Designing a minibinder against a Bacillus FERM domain-containing protein

How can a small helical protein grip a surface made largely of strands and loops? On this FERM domain-containing protein from Bacillus, the site mixes greasy and aromatic side chains with charged groups and exposed backbone. A binder must cover the nonpolar parts while compensating any polar group that it takes away from water.

The target sequence, possibly one domain of the protein, is: MIPMLEYKDILNQTLEVELILGSMYFTIKDEYRRYVHCVFSRNRAREFMRILSNREMAELLDQGGDLLRIRPLNDGYFGIEIESKGMDKGFAIDKQQAQELSNWFQRVHKL

The starting binder, 80 residues long, is: MEKTPLTPEEKKELQKFVRYQVLDYLQAKGKSKITRKELDKLRKEGRKKLDKHLKDDEINVKGSDSDVKEAFENLYKELN

Plausible as they may seem, the structures and binding effects here are all computed, never measured. Each variant is built on the best design so far, called the incumbent, and compared with it. Residues belong to the binder unless identified as the target's.

1. What happens when K16→E and H53→S are made together? K16, in helix 1, forms a salt bridge with target E18 and rests against target I20, while H53, in helix 2, grazes target L21 and S23. Result: The variant is a poorer predicted binder, and the start remains the incumbent. Its placement on the target is too uncertain to assign contacts. Reversing the charge beside target E18 probably turns attraction into repulsion, though H53→S may share the blame.

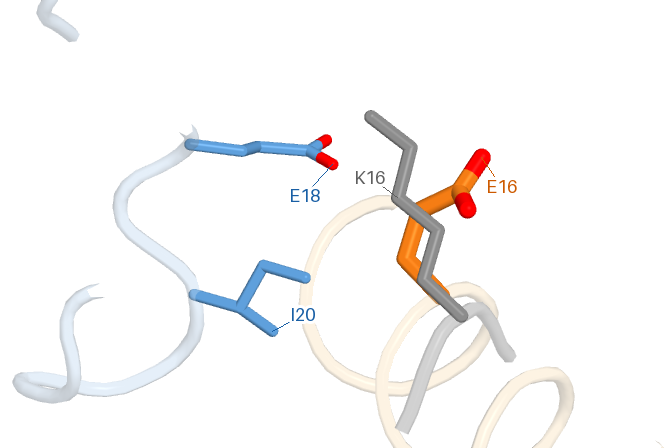
K16→E is shown near target E18 and I20, with the old side chain gray, the new one orange and target residues blue. Dashes in these pictures mark polar contacts in a single prediction; only those that persist from model to model count as bonds in the text.

2. How does helix 2 respond to H53→T with D57→N? H53 lightly contacts target L21 and S23, and D57 hydrogen-bonds to target S41 and makes a backbone hydrogen bond with target R42. Result: This is a far better predicted binder, and both mutations are carried forward. T53 keeps the light contacts. N57 retains the aspartate's bonds, nestles against target G22, and adds hydrogen bonds to target S23 and the backbone of target L21 and G22. Nearby, I59 trades target R42 for target L21. An amide can donate hydrogen bonds to backbone carbonyls, which a carboxylate cannot, so N57 is the likelier source of the gain, although neither mutation is tested alone.

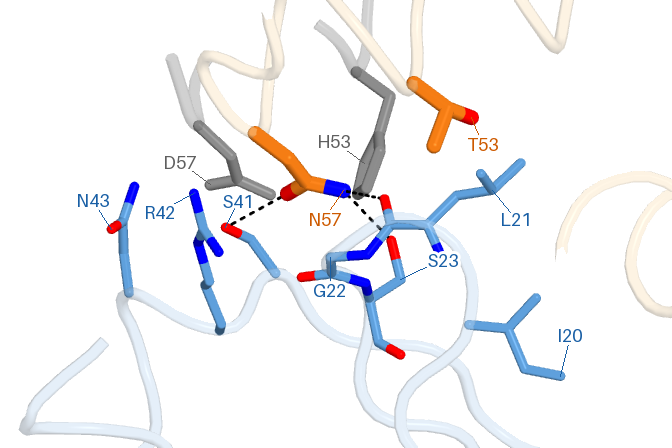
D57→N and H53→T are shown with target L21, G22, S23, S41 and R42.

3. What does L75→I do in helix 3, where the leucine has no lasting contact with the target? Result: It gives a better predicted binder, which becomes the incumbent. I75 also stays clear of the target, and L23 loses its contact with target Y35. The contacts do not explain the gain.

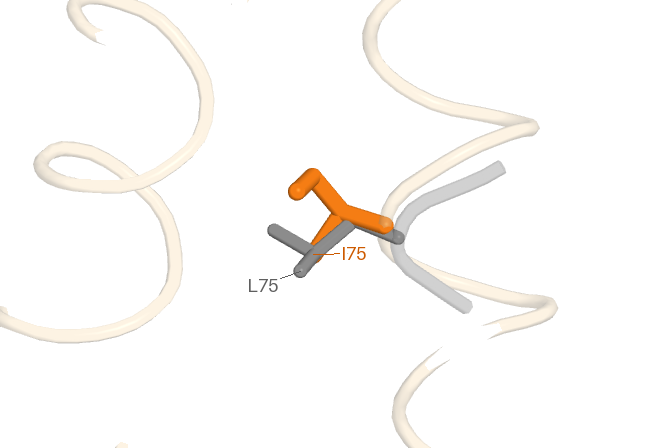
L75→I is shown, with no target residue close enough to draw.

4. What follows from E2→A and E13→G? E2 lies in a loop off the interface, whereas E13, in helix 1, leans on target L21 and hydrogen-bonds to its backbone. Result: Predicted binding is about the same, so the incumbent stays. A2 remains off the interface, G13 only skims target I20 and L21, and L23 regains target Y35. The glutamate's hydrogen bond appears dispensable, perhaps because it scarcely repays the cost of removing water from a charged group.

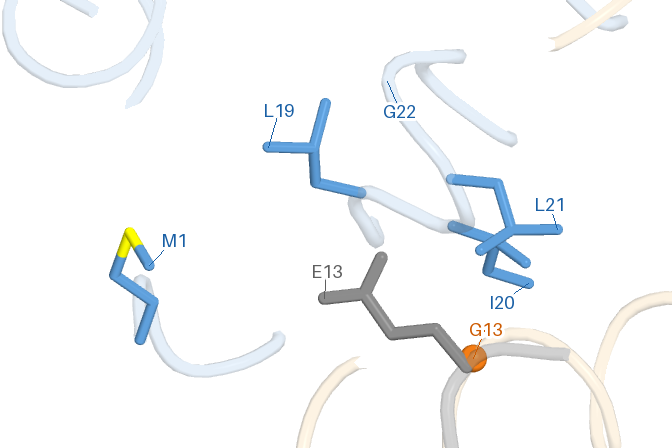
E13→G is shown beside target I20, L21 and G22.

5. How do two serines fare in helix 1, through E9→S and E13→S? E9 lies against target M1, and E13 contacts target L21 and bonds to its backbone. Result: The variant is neither a better nor a poorer predicted binder and is not kept. S9 hardly reaches target M1, S13 preserves both interactions with target L21, and L23 again meets target Y35. Neither position seems to need a long acidic side chain.

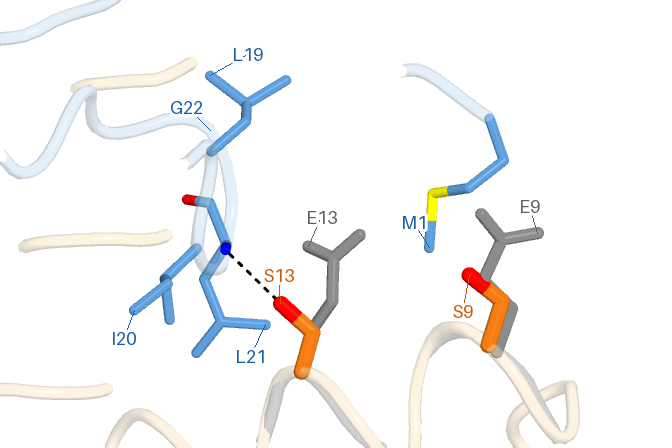
E13→S and E9→S are shown with target M1, I20 and L21.

6. What comes of S64→I, which replaces a helix 3 serine that makes no consistent target contact? Result: A better predicted binder emerges and takes over as incumbent. I64 does not engage the target either. Elsewhere, E13 gains contact with target I20, L23 recovers target Y35, and N57 loses its bond to the backbone of target G22. Isoleucine might steady the binder's own fold, but the contacts offer no clear explanation.

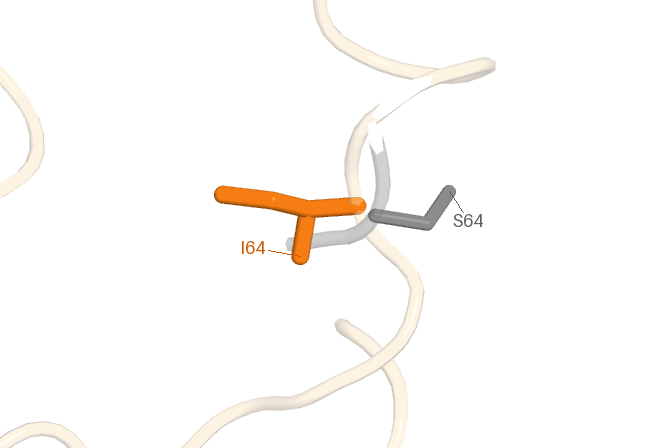
S64→I is shown, with no target residue within drawing range.

7. What is the effect of F17→I, in helix 1, where the phenylalanine presses against target L21? Result: The variant is a far poorer predicted binder and is dropped. I17 touches target I20, L21 and Y25, E10 and L54 gain contact with target L21, and D24 settles against target H37, but Y20 loses target I20. Touching more residues need not mean fitting better. A branched side chain probably cannot reproduce the flat ring's fit, and it may disturb the neighbouring Y20.

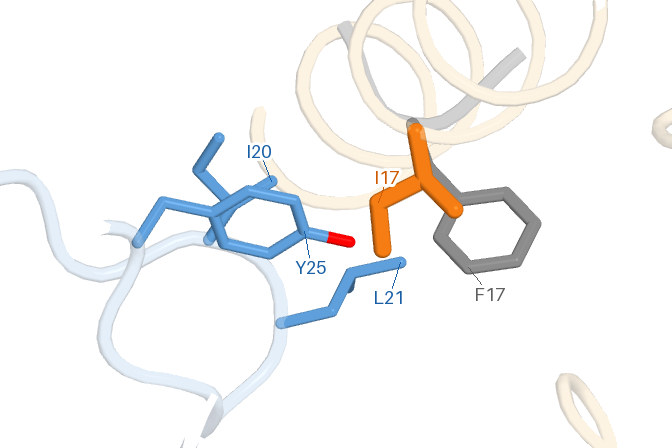
F17→I is shown with target I20, L21 and Y25.

8. What if helix 1 takes two tryptophans, E10→W and E13→W? E10 just brushes target L21, while E13 contacts target I20 and L21 and bonds to the latter's backbone. Result: This pair makes a far poorer predicted binder, leaving the incumbent in place. No reliable bound arrangement emerges. Since small residues are tolerated at position 13, the bulky rings may crowd the target loop around L21, though their separate effects are unknown.

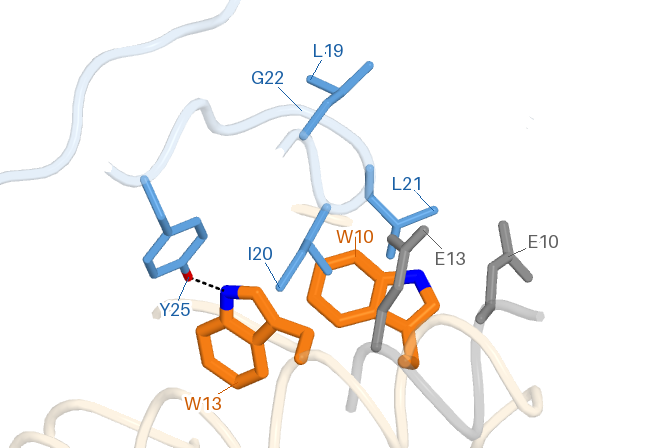
E13→W and E10→W are shown near target I20, L21, G22 and Y25.

9. How does L23→E play out, given that this helix 1 leucine lies against target Y35? Result: The variant is a comparable predicted binder and is not adopted. E23 makes only glancing contact with target Y35. The leucine's contact probably contributes little, and a charge here may remain comfortably in water.

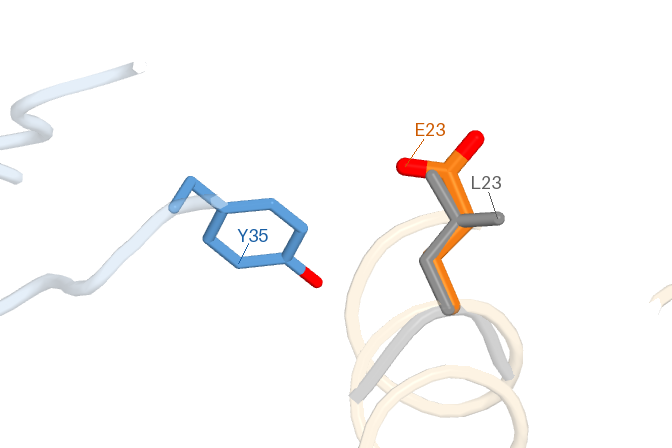
L23→E is shown beside target Y35.

10. Does moving a side-chain branch matter in I59→L? I59 sits in the loop after helix 2 and contacts target L21. Result: Predicted binding is essentially unchanged, and I59 stays. Leucine meets the same target residue, suggesting that either greasy shape can cover it.

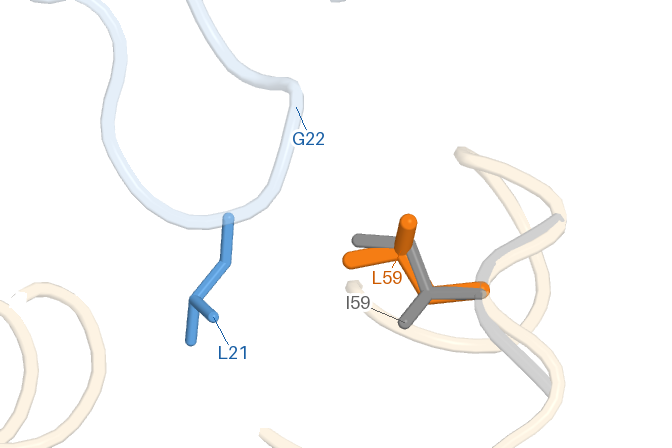
I59→L is shown with target L21 and G22.

11. What do E9→M and Y20→N do together in helix 1? E9 touches target M1, and Y20 lies among target I20, Y25, Y35 and H37. Result: They produce a far poorer predicted binder, and neither is retained. M9 still contacts target M1, but N20 only grazes target I20, Y25 and Y35. The binder shifts on the target, and L23 loses target Y35. Losing the tyrosine is the likely cause, because a short polar amide cannot cover this largely aromatic patch, although that mutation is not isolated.

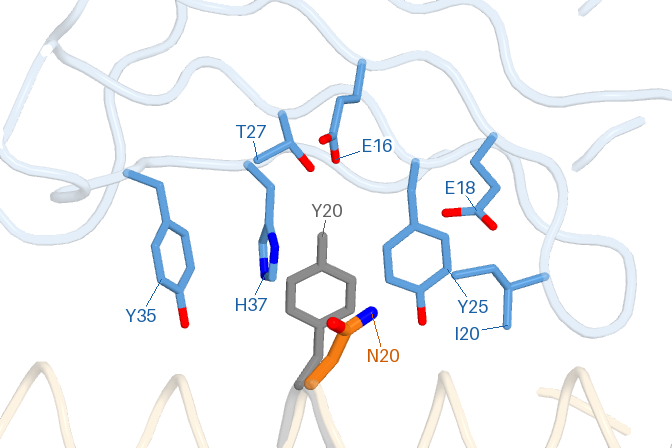
Y20→N is shown among target I20, Y25, Y35 and H37.

12. What does an aromatic ring do in L23→F, where the leucine rests on target Y35? Result: As a predicted binder, the variant is level with the incumbent, which stands. F23 makes only slight contact with target Y35. Aromatic rings need suitable geometry to stack, and this position apparently does not supply it.

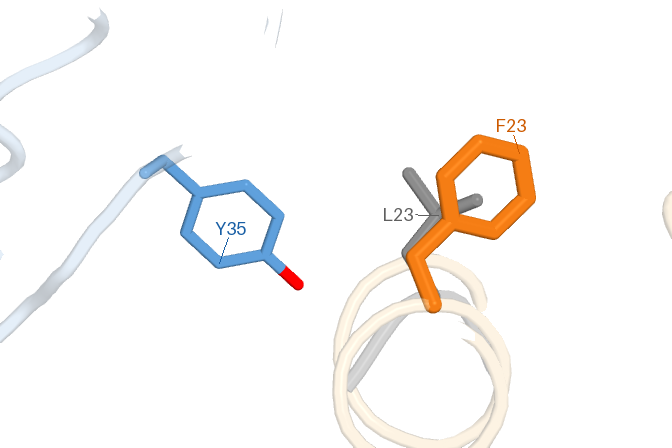
L23→F is shown next to target Y35.

13. How about E9→F combined with L23→H? The old residues contact target M1 and Y35, respectively. Result: There is no appreciable change in predicted binding, and neither mutation is kept. F9 maintains contact with target M1, while H23 merely brushes target Y35. Both positions behave like the rim of an interface, where varied side chains can be accommodated.

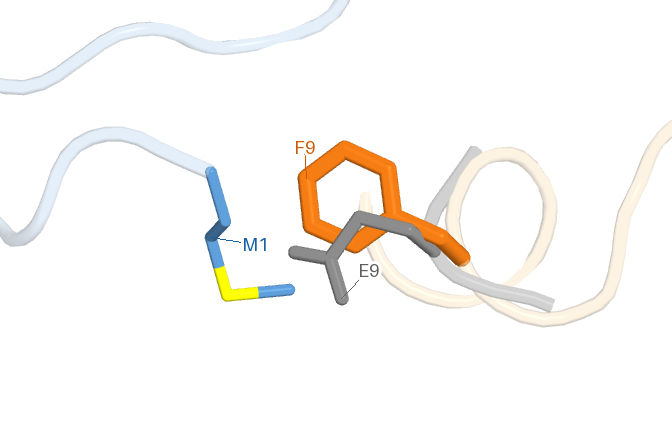
E9→F is shown with target M1.

14. What happens when helix 1 exchanges two leucines, through L14→E and L23→A? L14 has only marginal contact with target L21, and L23 sits against target Y35. Result: A far poorer predicted binder results, so the incumbent holds. E14 still skims target L21, A23 still contacts target Y35, and N57 regains its bond to the backbone of target G22. These contacts do not account for the loss. Given the tolerance of position 23, suspicion falls on E14, which may put a charge where the binder needs nonpolar packing of its own.

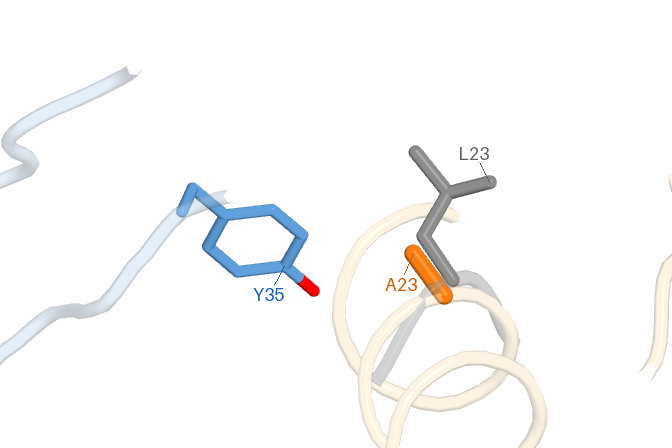
L23→A is shown beside target Y35.

15. What difference does K16→R make, where the lysine pairs with target E18 and lies along target I20? Result: The variant is a similar predicted binder, and K16 remains. R16 keeps both interactions and adds a salt bridge to target E16. An extra exposed ion pair may bring little because water already stabilizes both charges.

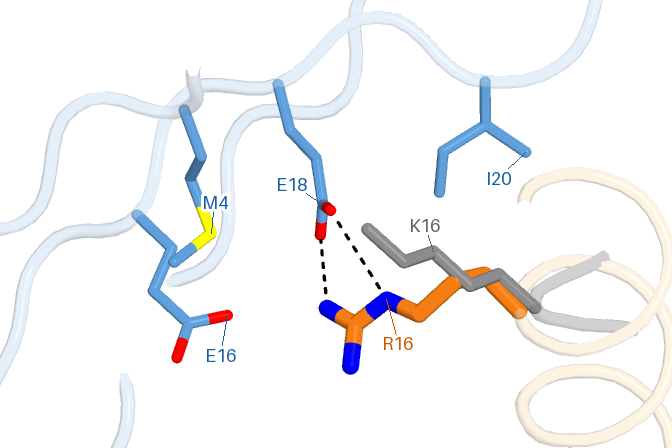
K16→R is shown with target E16, E18 and I20.

16. How does Q27→W fare in helix 1? The glutamine hydrogen-bonds to the backbone of target Y35 and contacts target Y35 and M87. Result: It yields a far poorer predicted binder and is set aside. W27 lies against target K85 and M87, and D24 gains a salt bridge to target K85, but position 27 loses both interactions with target Y35. The new contacts apparently cannot replace a well-placed amide bonded to the strand's backbone.

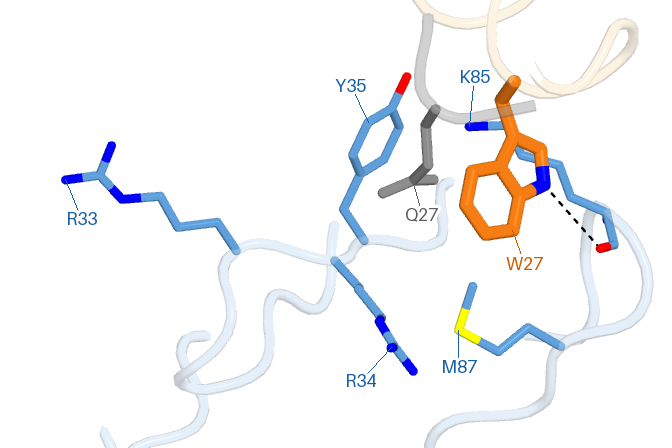
Q27→W is shown near target Y35, K85 and M87.

The best design overall is variant 6, which carries H53→T, D57→N, S64→I and L75→I and is a far better predicted binder than the start.

Its sequence is: MEKTPLTPEEKKELQKFVRYQVLDYLQAKGKSKITRKELDKLRKEGRKKLDKTLKDNEINVKGIDSDVKEAFENIYKELN

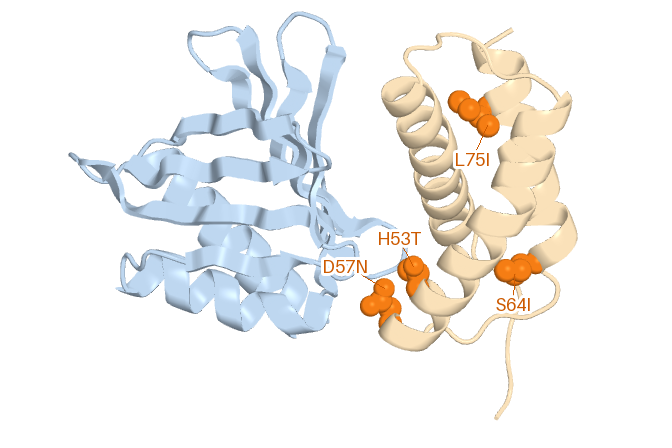
The whole final complex is shown with the target pale blue, the binder pale orange and the side chains that differ from the start as orange spheres.

What, then, does this target want? The predictions favor an aromatic centre on helix 1, with F17 against target L21 and Y20 across target I20, Y25, Y35 and H37. Around it they favor amides that reach the target's backbone: Q27 at target Y35, and N57, introduced alongside T53, at target L21, with further bonds to target S23 and S41. Lysine or arginine suits position 16, opposite target E18, and isoleucine or leucine suits position 59. D24 hydrogen-bonds to target Y35 and H37, though it is never varied. Away from the interface, isoleucine is favored at positions 64 and 75.

Positions 9 and 23 accept varied side chains, and position 13 accepts small ones, without predicted gain. The predictions argue against isoleucine at 17 and tryptophan at 27. Less certainly, because these mutations come in pairs, they also argue against a small polar residue at 20, negative charge at 14 or 16, and tryptophans at 10 and 13 together.